The target is the aromatic amino acid beta-eliminating lyase/threonine aldolase domain-containing protein of Bugula neritina.

Target sequence: MRQAGVLAGAAMYALNNHVERLKEDHDNTIILAKFIDENGGPIASVDMGKVHTNILFVNFTNILAVEVVKRLAKVTEKEKLALGRSIIVKVDAYSKSEVRCVCHLNVSKEDIELVTIKLKYVLDELKLK

Starting antibody Fv, with heavy (HC) and light (LC) chains each numbered sequentially: VH: QVQLLESGAVLARPGTSVKISCKASGFSINDYDMHWVKQRPGQGLEWIGGNDQFEDILMYDPKFQGRVTITADTSTSTVFMELSSLRSEDTAVYYCARAKAGDIDYWGQGTLVTVSS VL: DIQMTQSPSSLSASVGDRVTITCKASQDIDKDLSWYQQKPEKAPKSLIYYSKFLMDGVPSRFSGSGSGTDYTLTISSLQPEDFATYYCLQTYDDTWTFGGGTKVEIK

Co-folded model of the target and the binder:
């Protein structure tokens, strides 16, 4: 497994700022949700009215959640060449059509930026199929 | 209605080749990964190979590499498996299978290949 | 190659019994594991994919679980039509591997 730009960088501030970290985790979740809302159609959607915590549910149309989860966890040769880096995103297949994303204290704002880069590529790839 | 219909049973001599067909209906074979599975009499299931649409490659179990060729004809919606240099241990039922992301959802009825002198 | 150790190789059970079948992978396969049922002289039937999701039409008495290296198939209340051989399949790497199978027989 190859990873770039994914860090467990929360260690410097994590234990002293639990309340601030919960707010930050929620803000990161909103950034991701807005990205999917703006870029995911027609295959991926979010209910922006249900983004209240550090957990995001993404619904997929005509694609199984497990297919998305498996694709996000791997890096293809075309992807590596196009992005100039290797990004792996670990998410959960919650149901047949829903992917659950959790923005916990080990997920920084920089990590969210990498996630959106990977998601953009994968969503564009899946739309072509 | 999804259906995978395999060609009929084959009786073959050692050292020859066999080519099995699997005709797909109810879906486009371009939208799925097509795989082949072997089962010797009284034995378990054994994966032979299939395609991966994202990497655009064919995968084969090393035990069959060099003796098996998987091809497709999209105009007839048919997938083929050719097994060469037949041996007695190649006597088995051969299933075609439809998969997406590694998950098989439909199976052919199986083709019995018997290799005897 | 990832080795799949399926156990038991056979078991005897009565209608209504809870049956548990396990597959152990030689390495982490990240839930890329599916379960199949096969009756004598029939093609396999797909039951469960990605460790836990039921295929359409599969009765809810079947369930799957596990992660990492250890995976289970459970039949909560065995029915007469469930006497069959069960196989797991890992699809994590480029070489797919079936478990050796578990024959479920009438006690």
């Amino acid at each position: 497994m190859r990873q770039a730009g994914v860090l467990a960088g929360a260690a410097m501030y994590a234990l002293n700022n639990h309340v601030e970290r919960l707010k930050e985790d929620h803000d990161n979740t909103i950034i991701l949700a807005k990205f999917i809302d703006e870029n995911g159609g027609p295959i991926a959607s979010v209910d922006m009215g249900k983004v209240h915590t550090n957990i995001l549910f993404v619904n997929f149309t005509n694609i199984l959640a497990v297919e998305v989860v498996k694709r996000l966890a791997k890096v293809t040769e075309k992807e590596k060449l196009a992005l100039g880096r290797s990004i792996i995103v670990k998410v959960d297949a919650y149901s047949k059509s829903e992917v659950r994303c959790v923005c916990h204290l080990n997920v920084s704002k920089e990590d969210i930026e990498l996630v959106t880069i990977k998601l953009k590529y994968v969503l564009d790839e899946l739309k072509l199929k | 209605q999804v259906q995978l219909l395999e060609s009929g049973a084959v009786l073959a001599r050692p050292g020859t080749s066999v080519k099995i067909s699997c005709k797909a209906s109810g879906f486009s074979i371009n939208d799925y990964d097509m795989h082949w599975v072997k089962q010797r009499p009284g034995q378990g299931l054994e994966w032979i190979g299939g395609n991966d649409q994202f990497e655009d490659i064919l995968m084969y179990d090393p035990k069959f590499q060099g003796r098996v060729t998987i091809t497709a004809d999209t105009s007839t919606s048919t997938v083929f498996m050719e097994l060469s240099s037949l041996r007695s241990e190649d006597t088995a039922v051969y299933y075609c299978a439809r998969a997406k992301a590694g998950d098989i959802d439909y199976w052919g009825q199986g083709t019995l290949v018997t290799v005897s002198s | 190659d990832i080795q799949m150790t399926q156990s038991p190789s056979s078991l005897s059970a009565s209608v209504g019994d809870r049956v548990t079948i396990t597959c152990k992978a030689s390495q982490d396969i990240d839930k890329d594991l599916s379960w199949y049922q096969q009756k004598p002289e029939k093609a396999p039937k797909s039951l469960i994919y990605y460790s836990k999701f039921l295929m359409d039409g599969v009765p809810s008495r079947f369930s799957g679980s596990g992660s990492g290296t250890d995976y289970t198939l459970t039949i909560s209340s065995l029915q007469p039509e469930d006497f069959a051989t069960y196989y797991c399949l890992q699809t994590y790497d480029d070489t797919w591997t079936f478990g050796g199978g578990t024959k479920v027989e009438i006690k």

All structures and outcomes here are computed predictions, and none comes from a laboratory measurement.

The first round combines HC F54->Y, LC Y50->W and LC F53->Y, and is predicted to impair binding severely, so the starting design remains the reference. In CDR-H2, Y54 gains a hydrogen bond to target E67 but leaves L126 and K129. In CDR-L2, both new rings lose touch with target A93, and the neighboring L54 loses its backbone hydrogen bond to K96. The lost contacts may outweigh the new ones, though no single edit can be blamed.

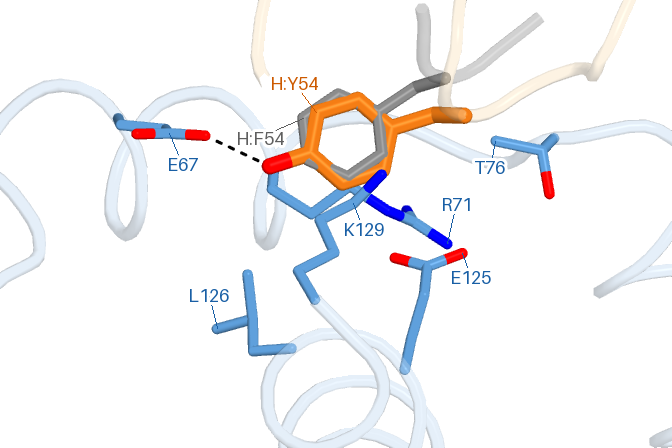
HC F54->Y near target E67, R71, E125, L126 and K129, with the old side chain gray, the new one orange and target residues blue. The close-ups each come from a single predicted structure, whose polar contacts are dashed; the description keeps to bonds found in a majority of the models.

HC A101->F, in CDR-H3, leaves predicted binding about the same and is not kept. Alanine already rests against target E67 and bonds to K70 through its backbone. The ring preserves both and adds packing on K70 and R71, which suggests spare room but little reward for filling it.

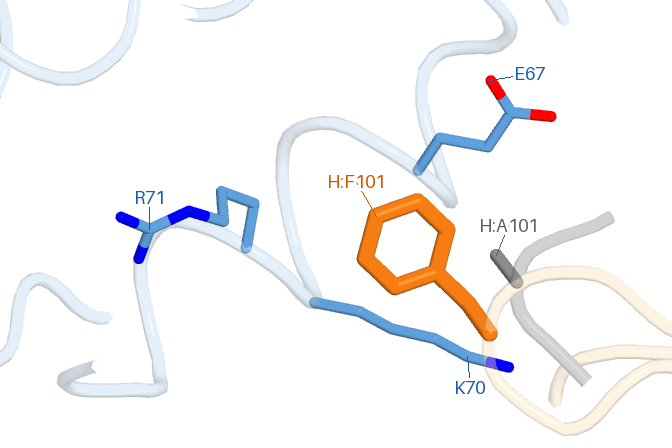
HC A101->F beside target E67, K70 and R71.

Together, HC D52->Q, LC D32->Y and LC Y49->W are predicted to impair binding greatly and are discarded. In the reference, HC D52 pairs with target K74, LC D32 pairs with K70, and the framework residue LC Y49 lies against V66. The variant cannot be placed reliably, so its contacts are unknown, but removing both charges is a plausible cause.

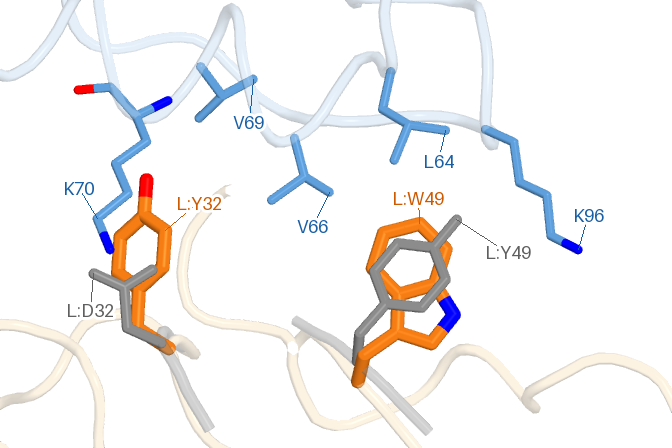
LC Y49->W and D32->Y with target L64, V66, V69, K70 and K96.

The next round, HC A101->I and D103->K with LC F53->L, also brings a large predicted impairment and is dropped. I101 retains alanine's contacts. K103 gives up a salt bridge with target K70 and settles against L64, perhaps repelled by the like charge. Leucine only grazes target A93, where the broader phenylalanine covered V66, A93 and S95.

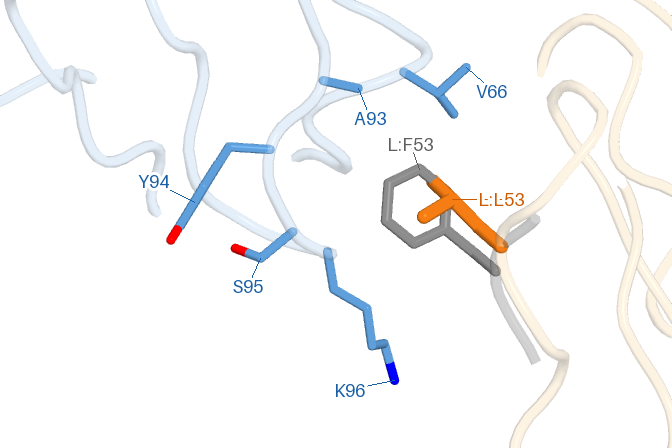
LC F53->L near target V66, A93, S95 and K96.

HC Q53->R, F54->Y and L58->I are predicted to improve binding, and this variant becomes the reference. Where glutamine merely brushed target K129, R53 forms a salt bridge with E67, despite lying near K129's positive charge. Y54 again hydrogen-bonds to E67, this time keeping the packing on R71, E125, L126 and K129. Position 58 makes no lasting contact with either side chain. The bonds to E67 may explain the gain, but the edits are not tested separately.

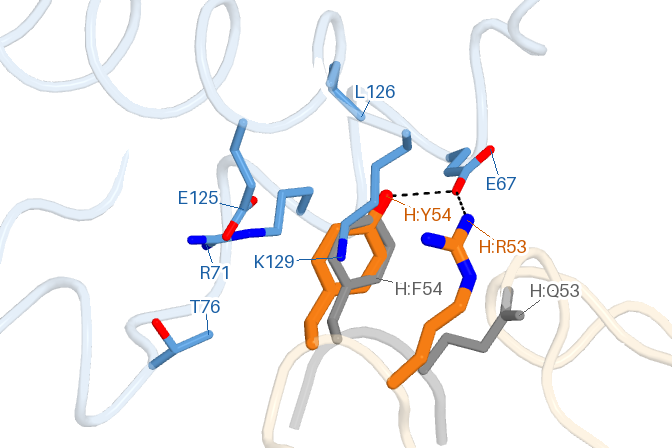
HC F54->Y and Q53->R among target E67, R71, E125, L126 and K129.

On its own, HC D103->N is predicted to improve binding further and is carried into the new reference. The salt bridge to target K70 disappears, asparagine finds no stable partner, and LC Y50 also loses its contact with K70. The contacts do not explain the gain. One possibility is that, with LC D32 already pairing with K70, another acid costs more to strip of water than it returns.

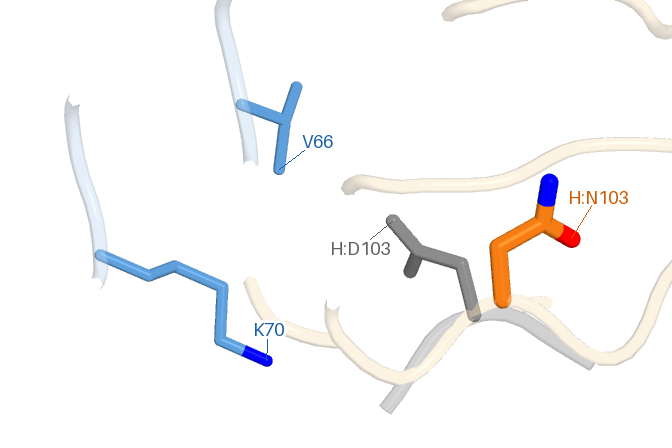
HC D103->N near target V66 and K70.

Predicted binding hardly moves with HC D31->N, A99->T and G102->D, and the reference stands. Position 31, in CDR-H1, still only skims target K129, and position 99 stays out of contact. D102 forms a salt bridge with K70, which glycine scarcely reached, but HC A101 loses its backbone bond to that lysine, so the changes may cancel.

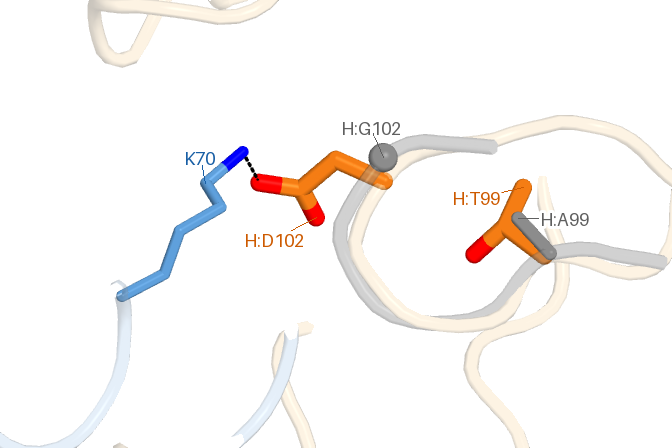
HC G102->D and A99->T with target K70.

HC Y54->D, D56->N and A101->M are predicted to impair binding sharply and are set aside. D54 trades the tyrosine's broad packing and hydrogen bond for a salt bridge with target K74, while N56 loses the one with K78. Nearby, HC R53 releases target E67, and HC E55 releases T76 and E77. Since M101 keeps alanine's contacts, the disruption of CDR-H2 is the likelier cause.

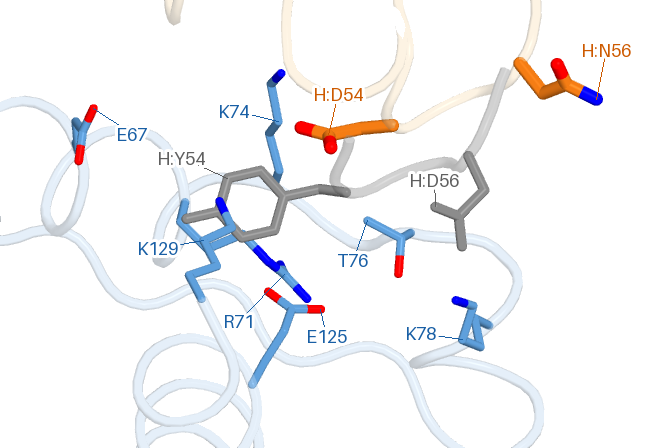
HC Y54->D and D56->N near target E67, R71, K74, K78, E125 and K129.

A round of HC R53->S with LC K31->R and Y49->F makes no clear difference to predicted binding and is not adopted. Serine forfeits the bonds to target E67 and K129. Meanwhile R31, in CDR-L1, turns a glancing contact with target D92 into a salt bridge, and F49 spreads from V66 onto L64 and K96, as LC F53 slips off V66. Either the gains offset the losses, or HC R53 matters less than its contacts suggest.

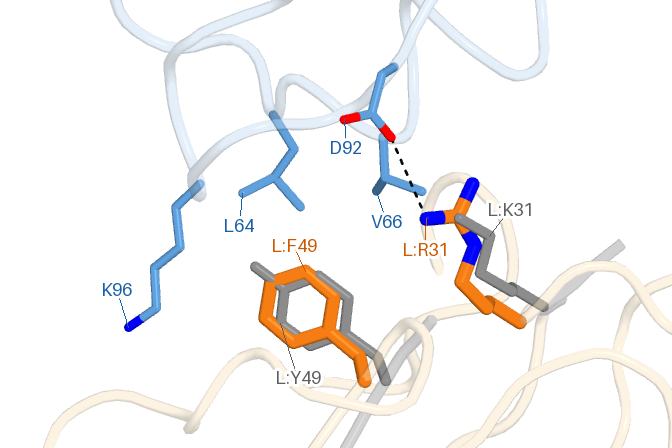
LC Y49->F and K31->R with target L64, V66, D92 and K96.

The conservative edit LC D32->E is predicted to impair binding, so aspartate stays. Glutamate still packs on target K70 and pairs with it. However, HC A101 loses its backbone bond to K70, while LC T91 gains one and LC F53 picks up target Y94. The extra methylene may shift the lysine into a less favorable arrangement.

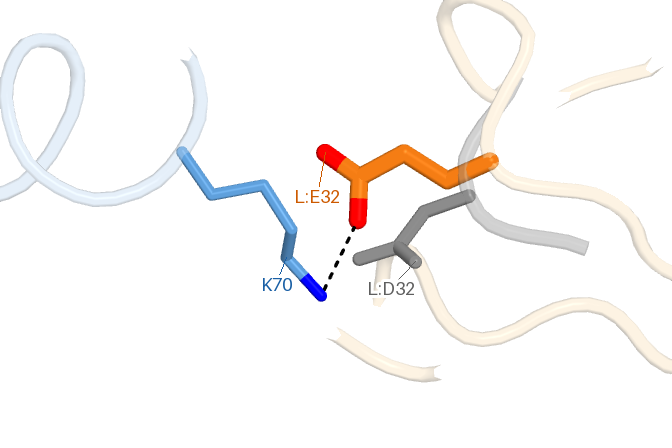
LC D32->E beside target K70.

A large predicted impairment follows HC Y54->R with LC D32->I and Y49->I, and none is retained. R54 pairs with target E67 but abandons R71, E125 and L126. I32 touches K70 without being able to balance its charge, and I49 withdraws from V66. New contacts elsewhere, including a hydrogen bond from LC Y50 to target D92, apparently cannot compensate.

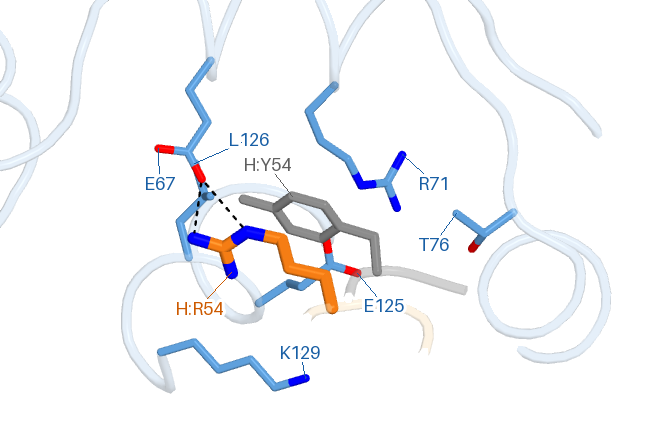
HC Y54->R among target E67, R71, E125, L126 and K129.

Reversing a charge with HC K100->E leaves predicted binding essentially unchanged, and the reference keeps its lysine. The side chain moves from target E67 to L64, while HC A101 switches its backbone bond from K70 to E67. The lysine packed against E67 without a salt bridge, which may be why its charge is dispensable.

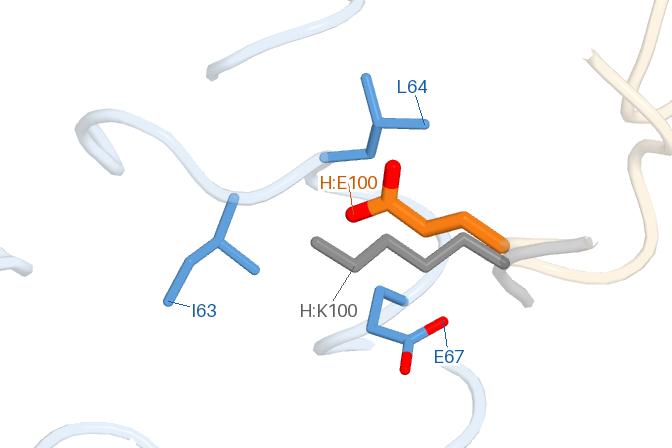
HC K100->E near target I63, L64 and E67.

HC D31->E and D56->S with LC K52->I are likewise neutral for predicted binding and are not carried forward. HC 31 and LC 52 give up only faint contacts with target K129 and A93, respectively. S56 loses the salt bridge with K78, suggesting that this pair contributes little.

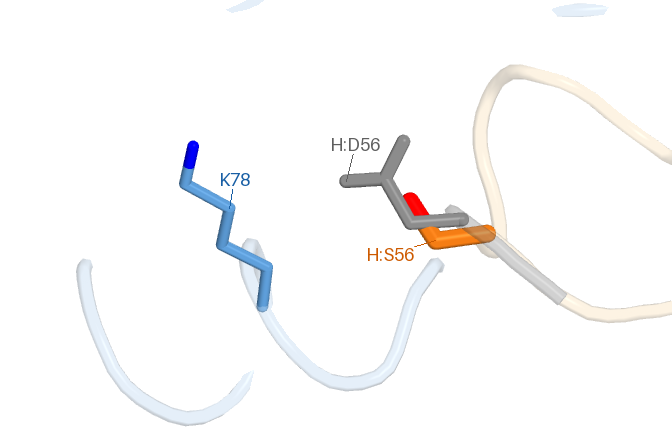
HC D56->S beside target K78.

HC R53->K, Y54->I and G102->S are predicted to impair binding, leaving the reference in place. K53 no longer reaches target E67, and I54 retains only R71 from the tyrosine's contacts. S102 adds a hydrogen bond to K70. Because R53 was lost earlier in a neutral round, the missing ring is the stronger suspect.

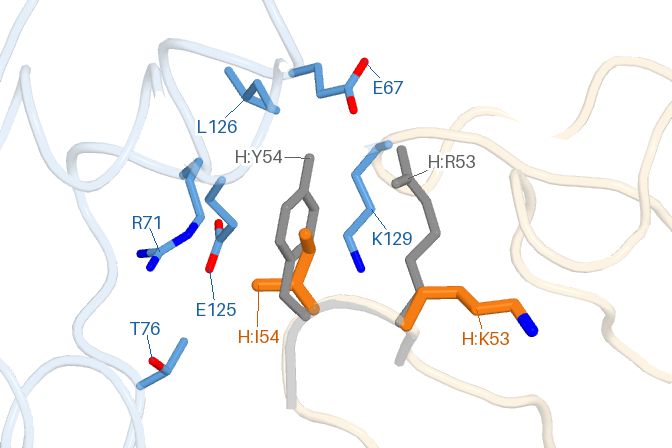
HC Y54->I and R53->K near target E67, R71, E125, L126 and K129.

The best design overall carries HC Q53->R, F54->Y, L58->I and D103->N. It is predicted to bind better than the start, with moderate confidence in the modelled interface.

Its sequence: VH: QVQLLESGAVLARPGTSVKISCKASGFSINDYDMHWVKQRPGQGLEWIGGNDRYEDIIMYDPKFQGRVTITADTSTSTVFMELSSLRSEDTAVYYCARAKAGNIDYWGQGTLVTVSS VL: DIQMTQSPSSLSASVGDRVTITCKASQDIDKDLSWYQQKPEKAPKSLIYYSKFLMDGVPSRFSGSGSGTDYTLTISSLQPEDFATYYCLQTYDDTWTFGGGTKVEIK

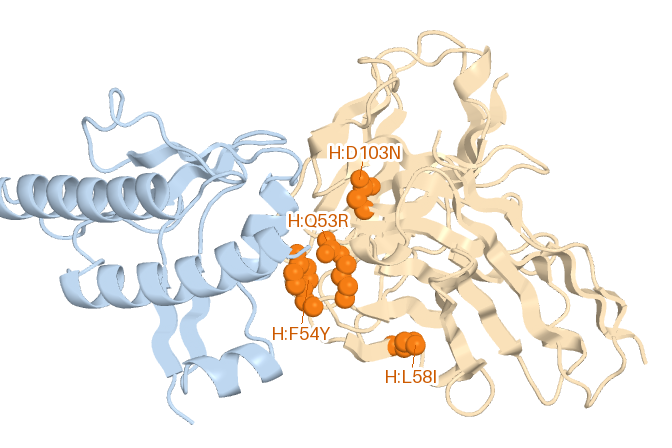
The whole final complex, with the target pale blue, the binder pale orange and side chains that differ from the start as orange spheres.

Against this target, the predictions favor an aromatic ring at HC 54, lying across R71, E125, L126 and K129, with tyrosine also able to bond to E67. HC R53 can join it at E67, though it appears replaceable. Target K70 is best served by a short acid at LC 32 and a neutral asparagine at HC 103, with the backbone of HC 101 close by. Around target V66 and A93, the favored design keeps the aromatic LC Y49, Y50 and F53, while LC L54 and D56 hold K96.

Extra bulk at HC 101, a reversed charge at HC 100 and another acid at HC 102 bring no predicted benefit. The clearest thing to avoid is lengthening LC D32. Removing its charge, or losing the ring at HC 54, LC 49 or LC 53, also looks unfavorable, although those edits appear only in combinations.